# A minibinder against an Acinetobacter restriction endonuclease

We start with an 83-residue helical minibinder, resting mainly by its fourth helix against a restriction endonuclease from an unclassified Acinetobacter, possibly just one domain of the enzyme. Nothing here is measured: every structure and every effect on binding is a prediction.

Target: MNTSLIEVKDQFEVKYAVIGTFNTSQHASNLSQINIKFITVDNENIRPSFDLNFHSLNTGKIYQLI

Starting design: PSEEELYRLYERVISETVDYLSRGKSVKEFVRTPLFRELKRAALEFKREYGGEPPIAPPDDDLYDAGMRLYRLYVIVEERAAQ

Here is the predicted structure of the unmutated complex.
């Protein structure tokens, strides 16, 4: 399981550097976005929802990959 | 199907779809294939079964992770095919 710093934005266009946790994919990186298991923001691990965004339950913010 | 069978299905369809698209093939051609029909069916069934609110905490649920990866792949493919 791999982690890296990634950039996201909230619904107000404010940008954040957050830790992304990725599944270990064996295939091409041009679809690497599907491999994000969750992002971590202020100790909250946030899984993607069916709108492809990350919805914080702690703050109500909605994070989108840039 | 059992959770293990679904997990293997999701992983296989993801792997085959990524392999297909990594070979530089057209997305518009891909959406006409039996593989895409498998992807679409599995993704929509996963959403129907688990649709609504995603888990708040990241459980160690490999099936849910694979299903969400499958669904995200399906949405990306549909979006690219529509362009």
């Amino acid at each position: 399981m791999n982690t890296s710093l990634i950039e996201v934005k909230d619904q107000f266009e404010v940008k954040y550097a957050v830790i992304g946790t990725f599944n270990t994919s064996q295939h091409a990186s041009n679809l690497s976005q599907i491999n994000i298991k969750f992002i971590t923001v202020d100790n909250e691990n946030i899984r993607p929802s069916f709108d492809l965004n990350f919805h914080s339950l702690n703050t109500g913010k909605i994070y989108q990959l840039i | 199907p059992s959770e293990e069978e679904l997990y293997r299905l999701y992983e296989r369809v993801i792997s085959e779809t990524v392999d297909y698209l990594s070979r530089g093939k057209s997305v518009k051609e891909f959406v006409r294939t039996p593989l895409f029909r498998e992807l679409k069916r599995a993704a929509l069934e996963f959403k129907r079964e688990y649709g609504g609110e995603p888990p708040i905490a990241p459980p160690d649920d490999d099936l849910y992770d694979a299903g969400m990866r499958l669904y995200r792949l399906y949405v990306i493919v549909e979006e690219r095919a529509a362009q």

Along helix 4, the binder's Met68 and Tyr71 meet target Phe50, Arg72 and Val75 meet target Leu52, and Leu73 meets target Ile34. Binder Asp65 forms salt bridges with target Lys37 and Arg47, and the preceding loop also leans on Arg47. Helix 3 adds packing around target Phe50, while helix 1 reaches target Leu31.

Each round makes substitutions in the best design so far, the incumbent, and is judged against it.

## Round 1: S15Y + D65Y + R80W

With S15Y + D65Y + R80W, the binder is predicted to bind less avidly. No reliable pose emerges, so we can read only the old contacts. Tyrosine cannot reproduce Asp65's salt bridges to target Lys37 and Arg47. But large rings also replace Ser15, which has no stable contact, and Arg80, which grazes target Asn30 and Leu31, so the cause stays open.

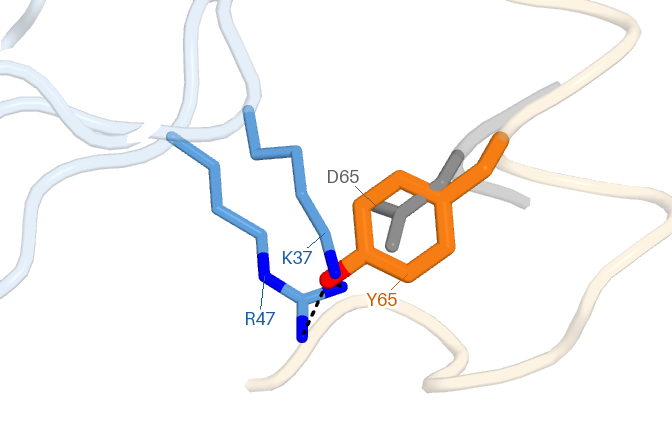
D65Y beside target Lys37 and Arg47, with the old side chain gray, the new one orange and target residues blue. Only one of the repeated predictions is pictured each time, with dashes for its possible hydrogen bonds; only those that persist from model to model count as bonds in the text.

## Round 2: V18I + D19S + L73K

Once V18I + D19S + L73K is adopted, predicted binding is far looser, and the pose is uncertain. In the incumbent, Val18 packs against target Leu31 and Leu73 against target Ile34, while Asp19 has no regular partner. Putting a charged lysine against a greasy isoleucine is a plausible cost, though it is not tested alone.

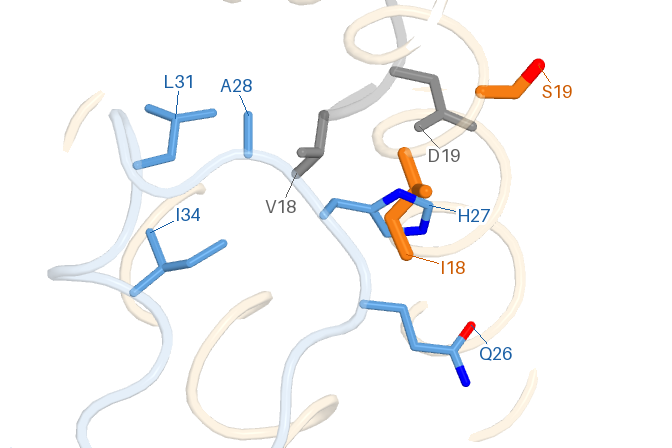
V18I and D19S, laid onto the earlier pose, near target His27, Leu31 and Ile34.

## Round 3: F46L + I56L + P59W

For F46L + I56L + P59W, predicted binding moves in no clear direction. Leucine at 46 keeps phenylalanine's contact with target Phe50, suggesting that a ring is optional there. Position 56 lets go of target Leu57, Trp59 only brushes target Arg47, and binder Pro58 loses its packing on that arginine, all at little apparent cost. We keep the starting design.

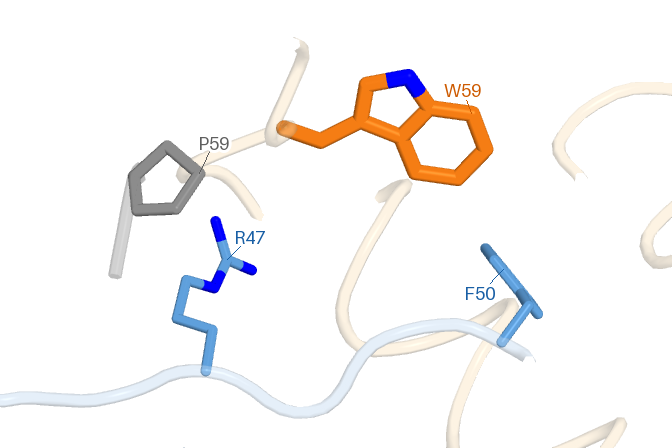
P59W with target Arg47 and Phe50, the old binder laid onto the new pose.

## Round 4: P55I + Y64E + Y71W

With P55I + Y64E + Y71W installed, we expect a roughly equivalent binder. Trp71 packs on target Phe50 as tyrosine does and adds a hydrogen bond to its backbone, presumably through the indole NH. Binder Ile55 grazes target Ser49, and binder Leu21 settles against target Leu31. Glu64, however, gives up tyrosine's packing on target Arg47. Gains and losses may cancel, and nothing is carried forward.

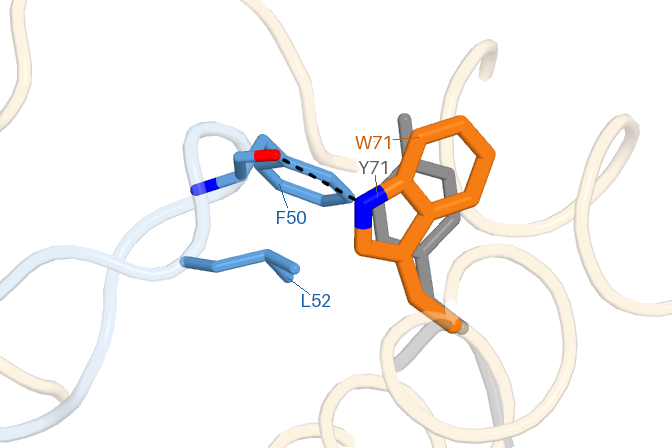
Y71W beside target Phe50 and Leu52.

## Round 5: L21Y + P59I + R69Y

Versus the incumbent, L21Y + P59I + R69Y is predicted to bind about equally well. Tyr69 extends arginine's contact with target Asn23 to Ile34 and Asn35. Ile59 trades packing on target Arg47 for a backbone hydrogen bond, something proline cannot donate. Meanwhile, binder positions 18 and 21 both lose touch with target Leu31. The interface shifts, but the incumbent stays.

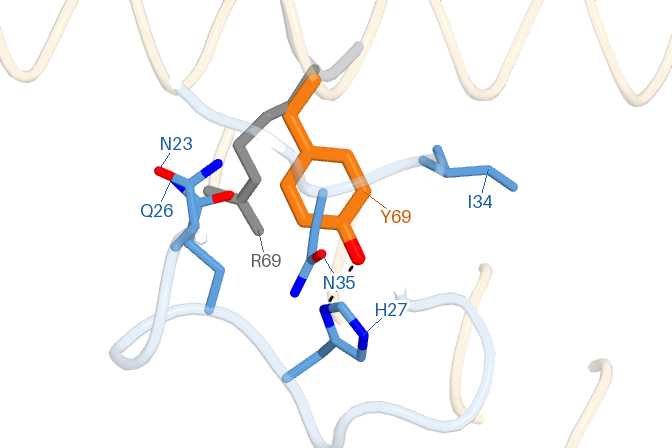
R69Y near target Asn23, Ile34 and Asn35.

## Round 6: K47V + P55Y + D61E

With K47V + P55Y + D61E, the modelled binder may well hold the target less avidly, and it cannot be placed with confidence. Binder Lys47 lies against target Phe50 in the incumbent, and valine may be too short to do so. Pro55 has no stable contact and Asp61 only skims target Arg47, so their contacts explain little.

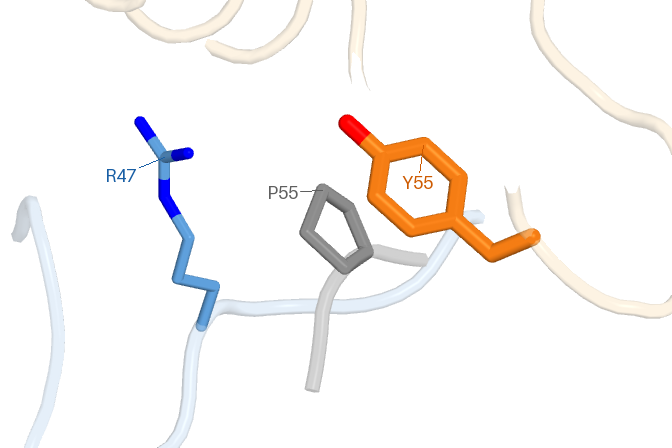
P55Y near target Arg47, with the variant laid onto the earlier pose.

## Round 7: P58M + L73Y + R80F

Once we adopt P58M + L73Y + R80F, the binder is expected to bind more loosely, again without a dependable pose. The substitutions replace Pro58, which rests on target Arg47, Leu73, which rests on target Ile34, and the peripheral Arg80. Methionine may loosen the loop, or tyrosine may fit poorly where leucine sits; we cannot separate these possibilities.

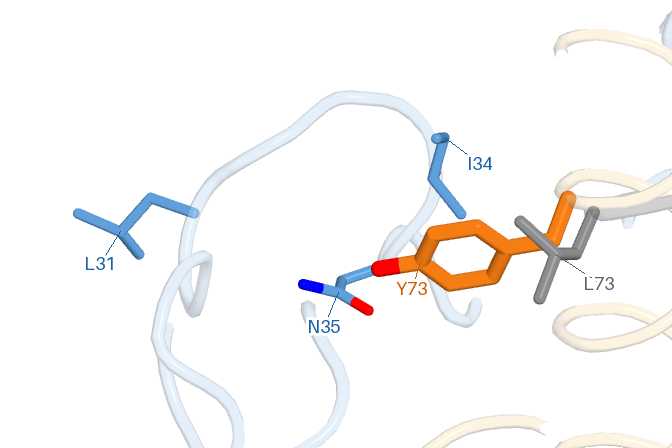
L73Y beside target Leu31, Ile34 and Asn35.

## Round 8: D19E + P54Q + Y64F

The predicted trend for D19E + P54Q + Y64F is flat, so the incumbent remains. Position 19 stays clear of the target, Gln54 loses proline's faint touch on target Ser49, and binder Ile76 picks up target Gln33. Phe64 no longer packs on target Arg47. As in round 4, that contact goes without a net penalty, which suggests it is dispensable.

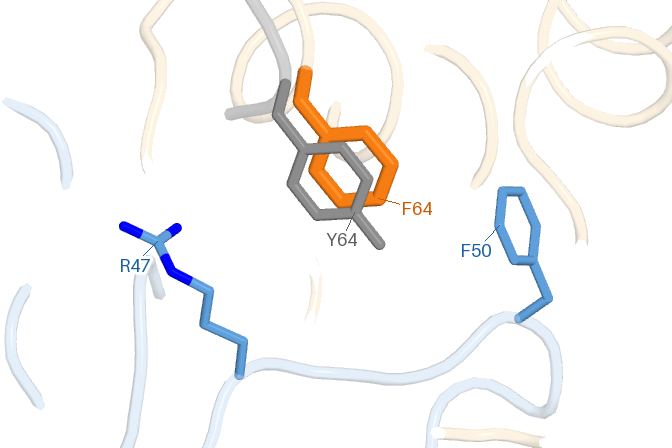
Y64F with target Arg47 and Phe50.

## Round 9: P59L + Y71W + E79R

With P59L + Y71W + E79R installed, the prediction is a superior binder, and this becomes the incumbent. Where proline packs only on target Arg47, Leu59 also reaches Phe38 and Asn45 and makes a backbone hydrogen bond to Arg47. Binder Pro58 switches from packing on that arginine to a backbone hydrogen bond, and Pro55 now packs against it.

Trp71 again bonds to the backbone of target Phe50, and Arg79 lightly touches target Asp51 and Leu52, where glutamate makes no stable contact. Since Y71W also appears in the neutral round 4, the better-seated loop is an attractive explanation, but the credit is shared.

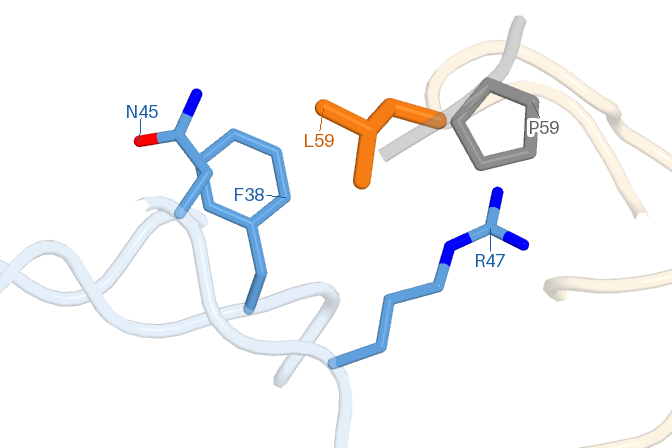
P59L beside target Phe38, Asn45 and Arg47.

## Round 10: F46W + E53Y + V75I

Against our new incumbent, F46W + E53Y + V75I is probably the weaker binder in the model. Trp46 and Ile75 keep their predecessors' partners, target Phe50 and Leu52. Tyr53 loses glutamate's hydrogen bond to target Ser49, and the loop slips: Leu59 leaves target Phe38, and Pro55 and Pro58 lose contacts with target Arg47. A new salt bridge from binder Asp61 to that arginine apparently does not compensate.

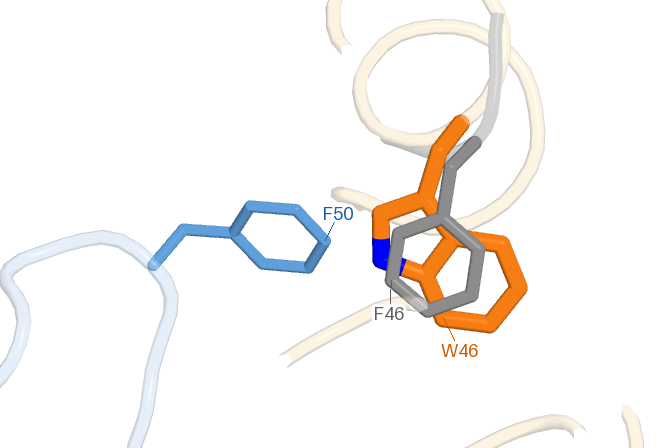
F46W beside target Phe50.

## Round 11: L21F + A57R + L73F

With L21F + A57R + L73F, predicted avidity for the target may well fall. Phe73 still packs on target Ile34, Arg57 keeps alanine's backbone bond to target Arg47, and Phe21 loses only a slight touch on target Leu31. Elsewhere, Pro55's packing and Leu59's hydrogen bond to target Arg47 disappear, as does binder Arg69's bond to target His27. The cost may therefore be indirect.

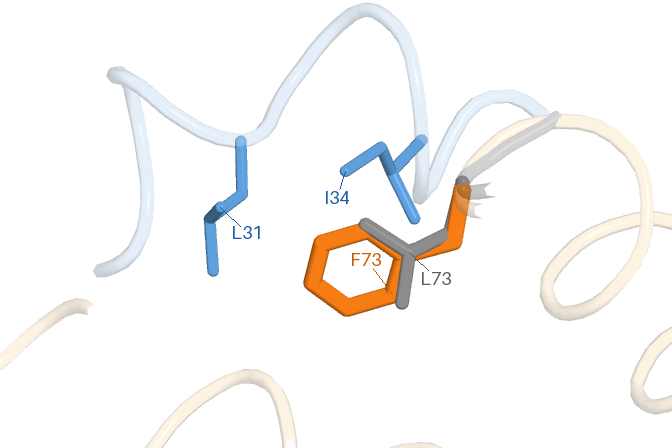
L73F beside target Leu31 and Ile34.

## Round 12: A57G + R79H + R80K

Once A57G + R79H + R80K is in place, computed binding is looser. Gly57 loses alanine's backbone hydrogen bond to target Arg47, perhaps because glycine makes the loop more flexible, and Pro55 lifts off too. His79 and Lys80 also drop the arginines' light contacts, with target Asp51 and Leu52 and with Asn30 and Leu31 respectively.

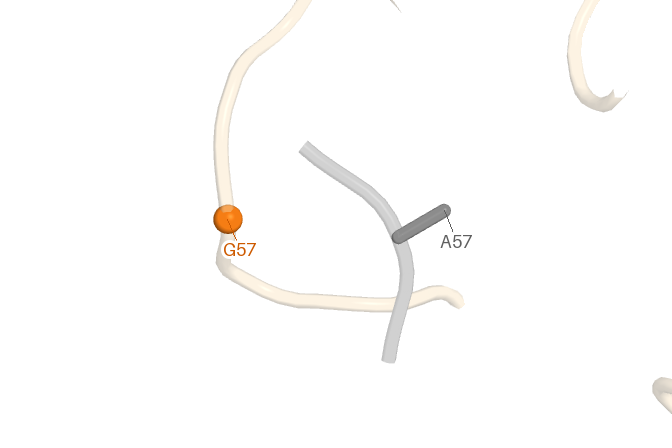
A57G, with the old binder laid onto the new pose and no target residue close enough to draw.

## Round 13: P55I + L59E + R79I

For P55I + L59E + R79I, predicted binding heads downward. You might expect glutamate to pair with target Arg47, yet Glu59 scarcely touches it and abandons leucine's packing on target Phe38 and Asn45. This spot seems to prefer a nonpolar side chain. Ile55 also moves from target Arg47 to Leu57, and Ile79 makes no stable contact.

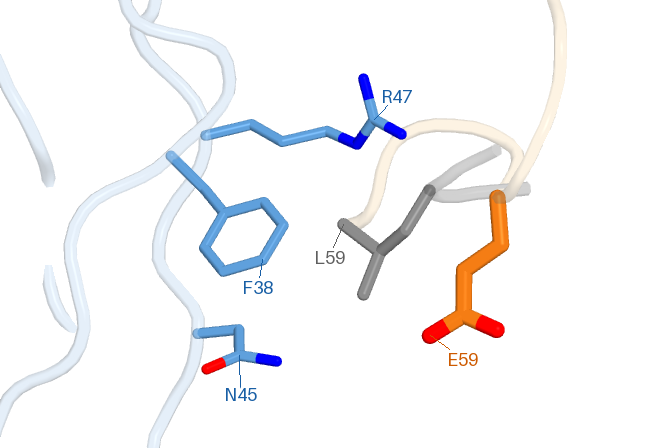
L59E with target Phe38, Asn45 and Arg47.

## Round 14: D65E + W71I + R79S

With D65E + W71I + R79S installed, we expect a far inferior binder, with no trustworthy pose. Isoleucine lacks both the broad ring and the NH that Trp71 offers target Phe50. Glu65 keeps aspartate's charge but lengthens its reach toward target Lys37 and Arg47, and Ser79 removes a long side chain at the rim. Any of these could contribute.

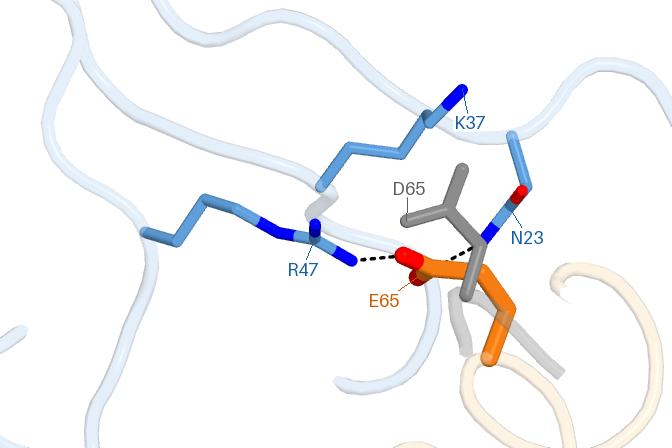
D65E near target Asn23, Lys37 and Arg47.

## Round 15: P58A + D65N + R80L

Versus the incumbent, P58A + D65N + R80L is predicted to be much the weaker binder. Asn65 still packs on target Lys37 but loses aspartate's salt bridges, and Leu80 falls out of contact. Ala58 loses proline's backbone bond to target Arg47, while Pro55's packing and Leu59's bond to that residue go as well. The loop's loosened grip may matter as much as the missing charge.

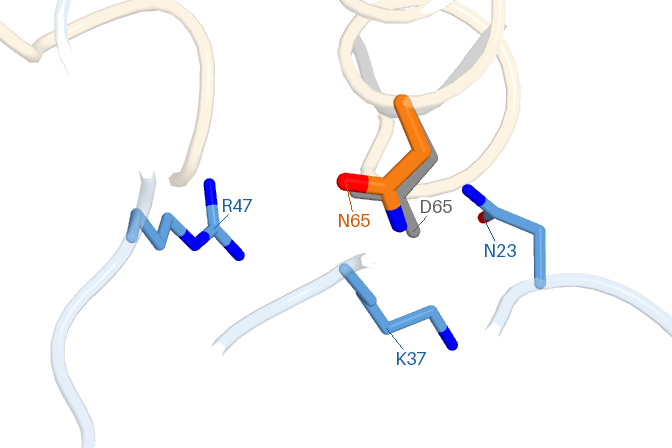
D65N beside target Asn23, Lys37 and Arg47.

## Round 16: E3D + D65N + R72M

With E3D + D65N + R72M, the binder is predicted to bind far more avidly, and this variant becomes the incumbent. Met72 gives up arginine's contact with target Ile36 and its hydrogen bond to the Leu52 backbone, but packs among target Ile34, Pro48 and Leu52. An uncharged, flexible side chain plausibly suits this nonpolar patch better. Binder Leu73 gains target Leu31, and Arg80 bonds to the backbone of target Asn30, although Leu59 loses its hydrogen bond.

Position 3 stays away from the target, and Asn65 only brushes target Asn23, Lys37 and Arg47. So the salt bridges are not essential here, and D65N alone need not explain round 15. Met72 is the likeliest source of the gain, though no variant isolates it.

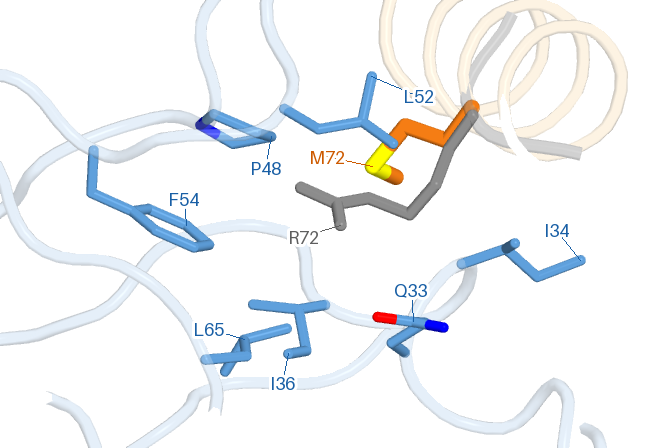
R72M among target residues including Ile34, Ile36, Pro48 and Leu52.

## What this target wants

The best design overall carries E3D + P59L + D65N + Y71W + R72M + E79R. It has a confidently modelled interface and is predicted to bind far better than the start.

Final design: PSDEELYRLYERVISETVDYLSRGKSVKEFVRTPLFRELKRAALEFKREYGGEPPIAPLDDDLYNAGMRLWMLYVIVERRAAQ

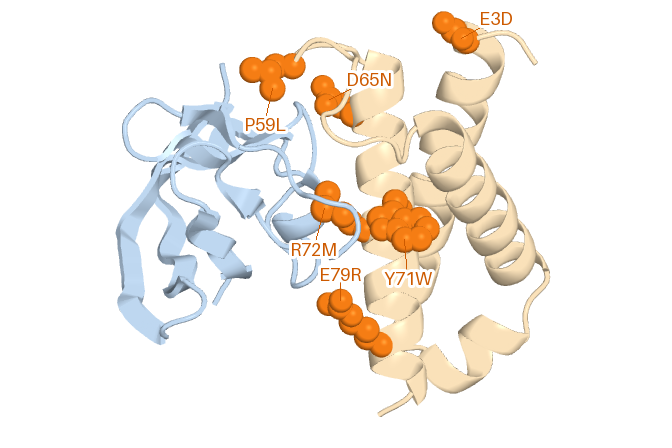
The final complex, target pale blue and binder pale orange, with side chains that differ from the start as orange spheres.

The predictions favor a largely nonpolar face on helix 4: methionine at 72 among target Ile34, Pro48 and Leu52, leucine at 73 against target Leu31 and Ile34, and Met68, Val75 and Ile76 alongside. They favor an aromatic at 71 on target Phe50, with tryptophan adding a backbone hydrogen bond and binder Phe46 and Lys47 packing nearby.

In the loop, they favor Pro55, Ala57 and Pro58 holding target Arg47, and leucine at 59 reaching target Phe38 and Asn45. At the rim, they favor keeping arginines at 79 and 80. Position 64 looks tolerant, and 65 can do without its charge, at least alongside Met72.

The choices to avoid, each seen only among other substitutions, are lysine or aromatics at 73, isoleucine at 71, glutamate at 59, longer side chains at 65, and replacements that loosen the loop's modelled hold on target Arg47.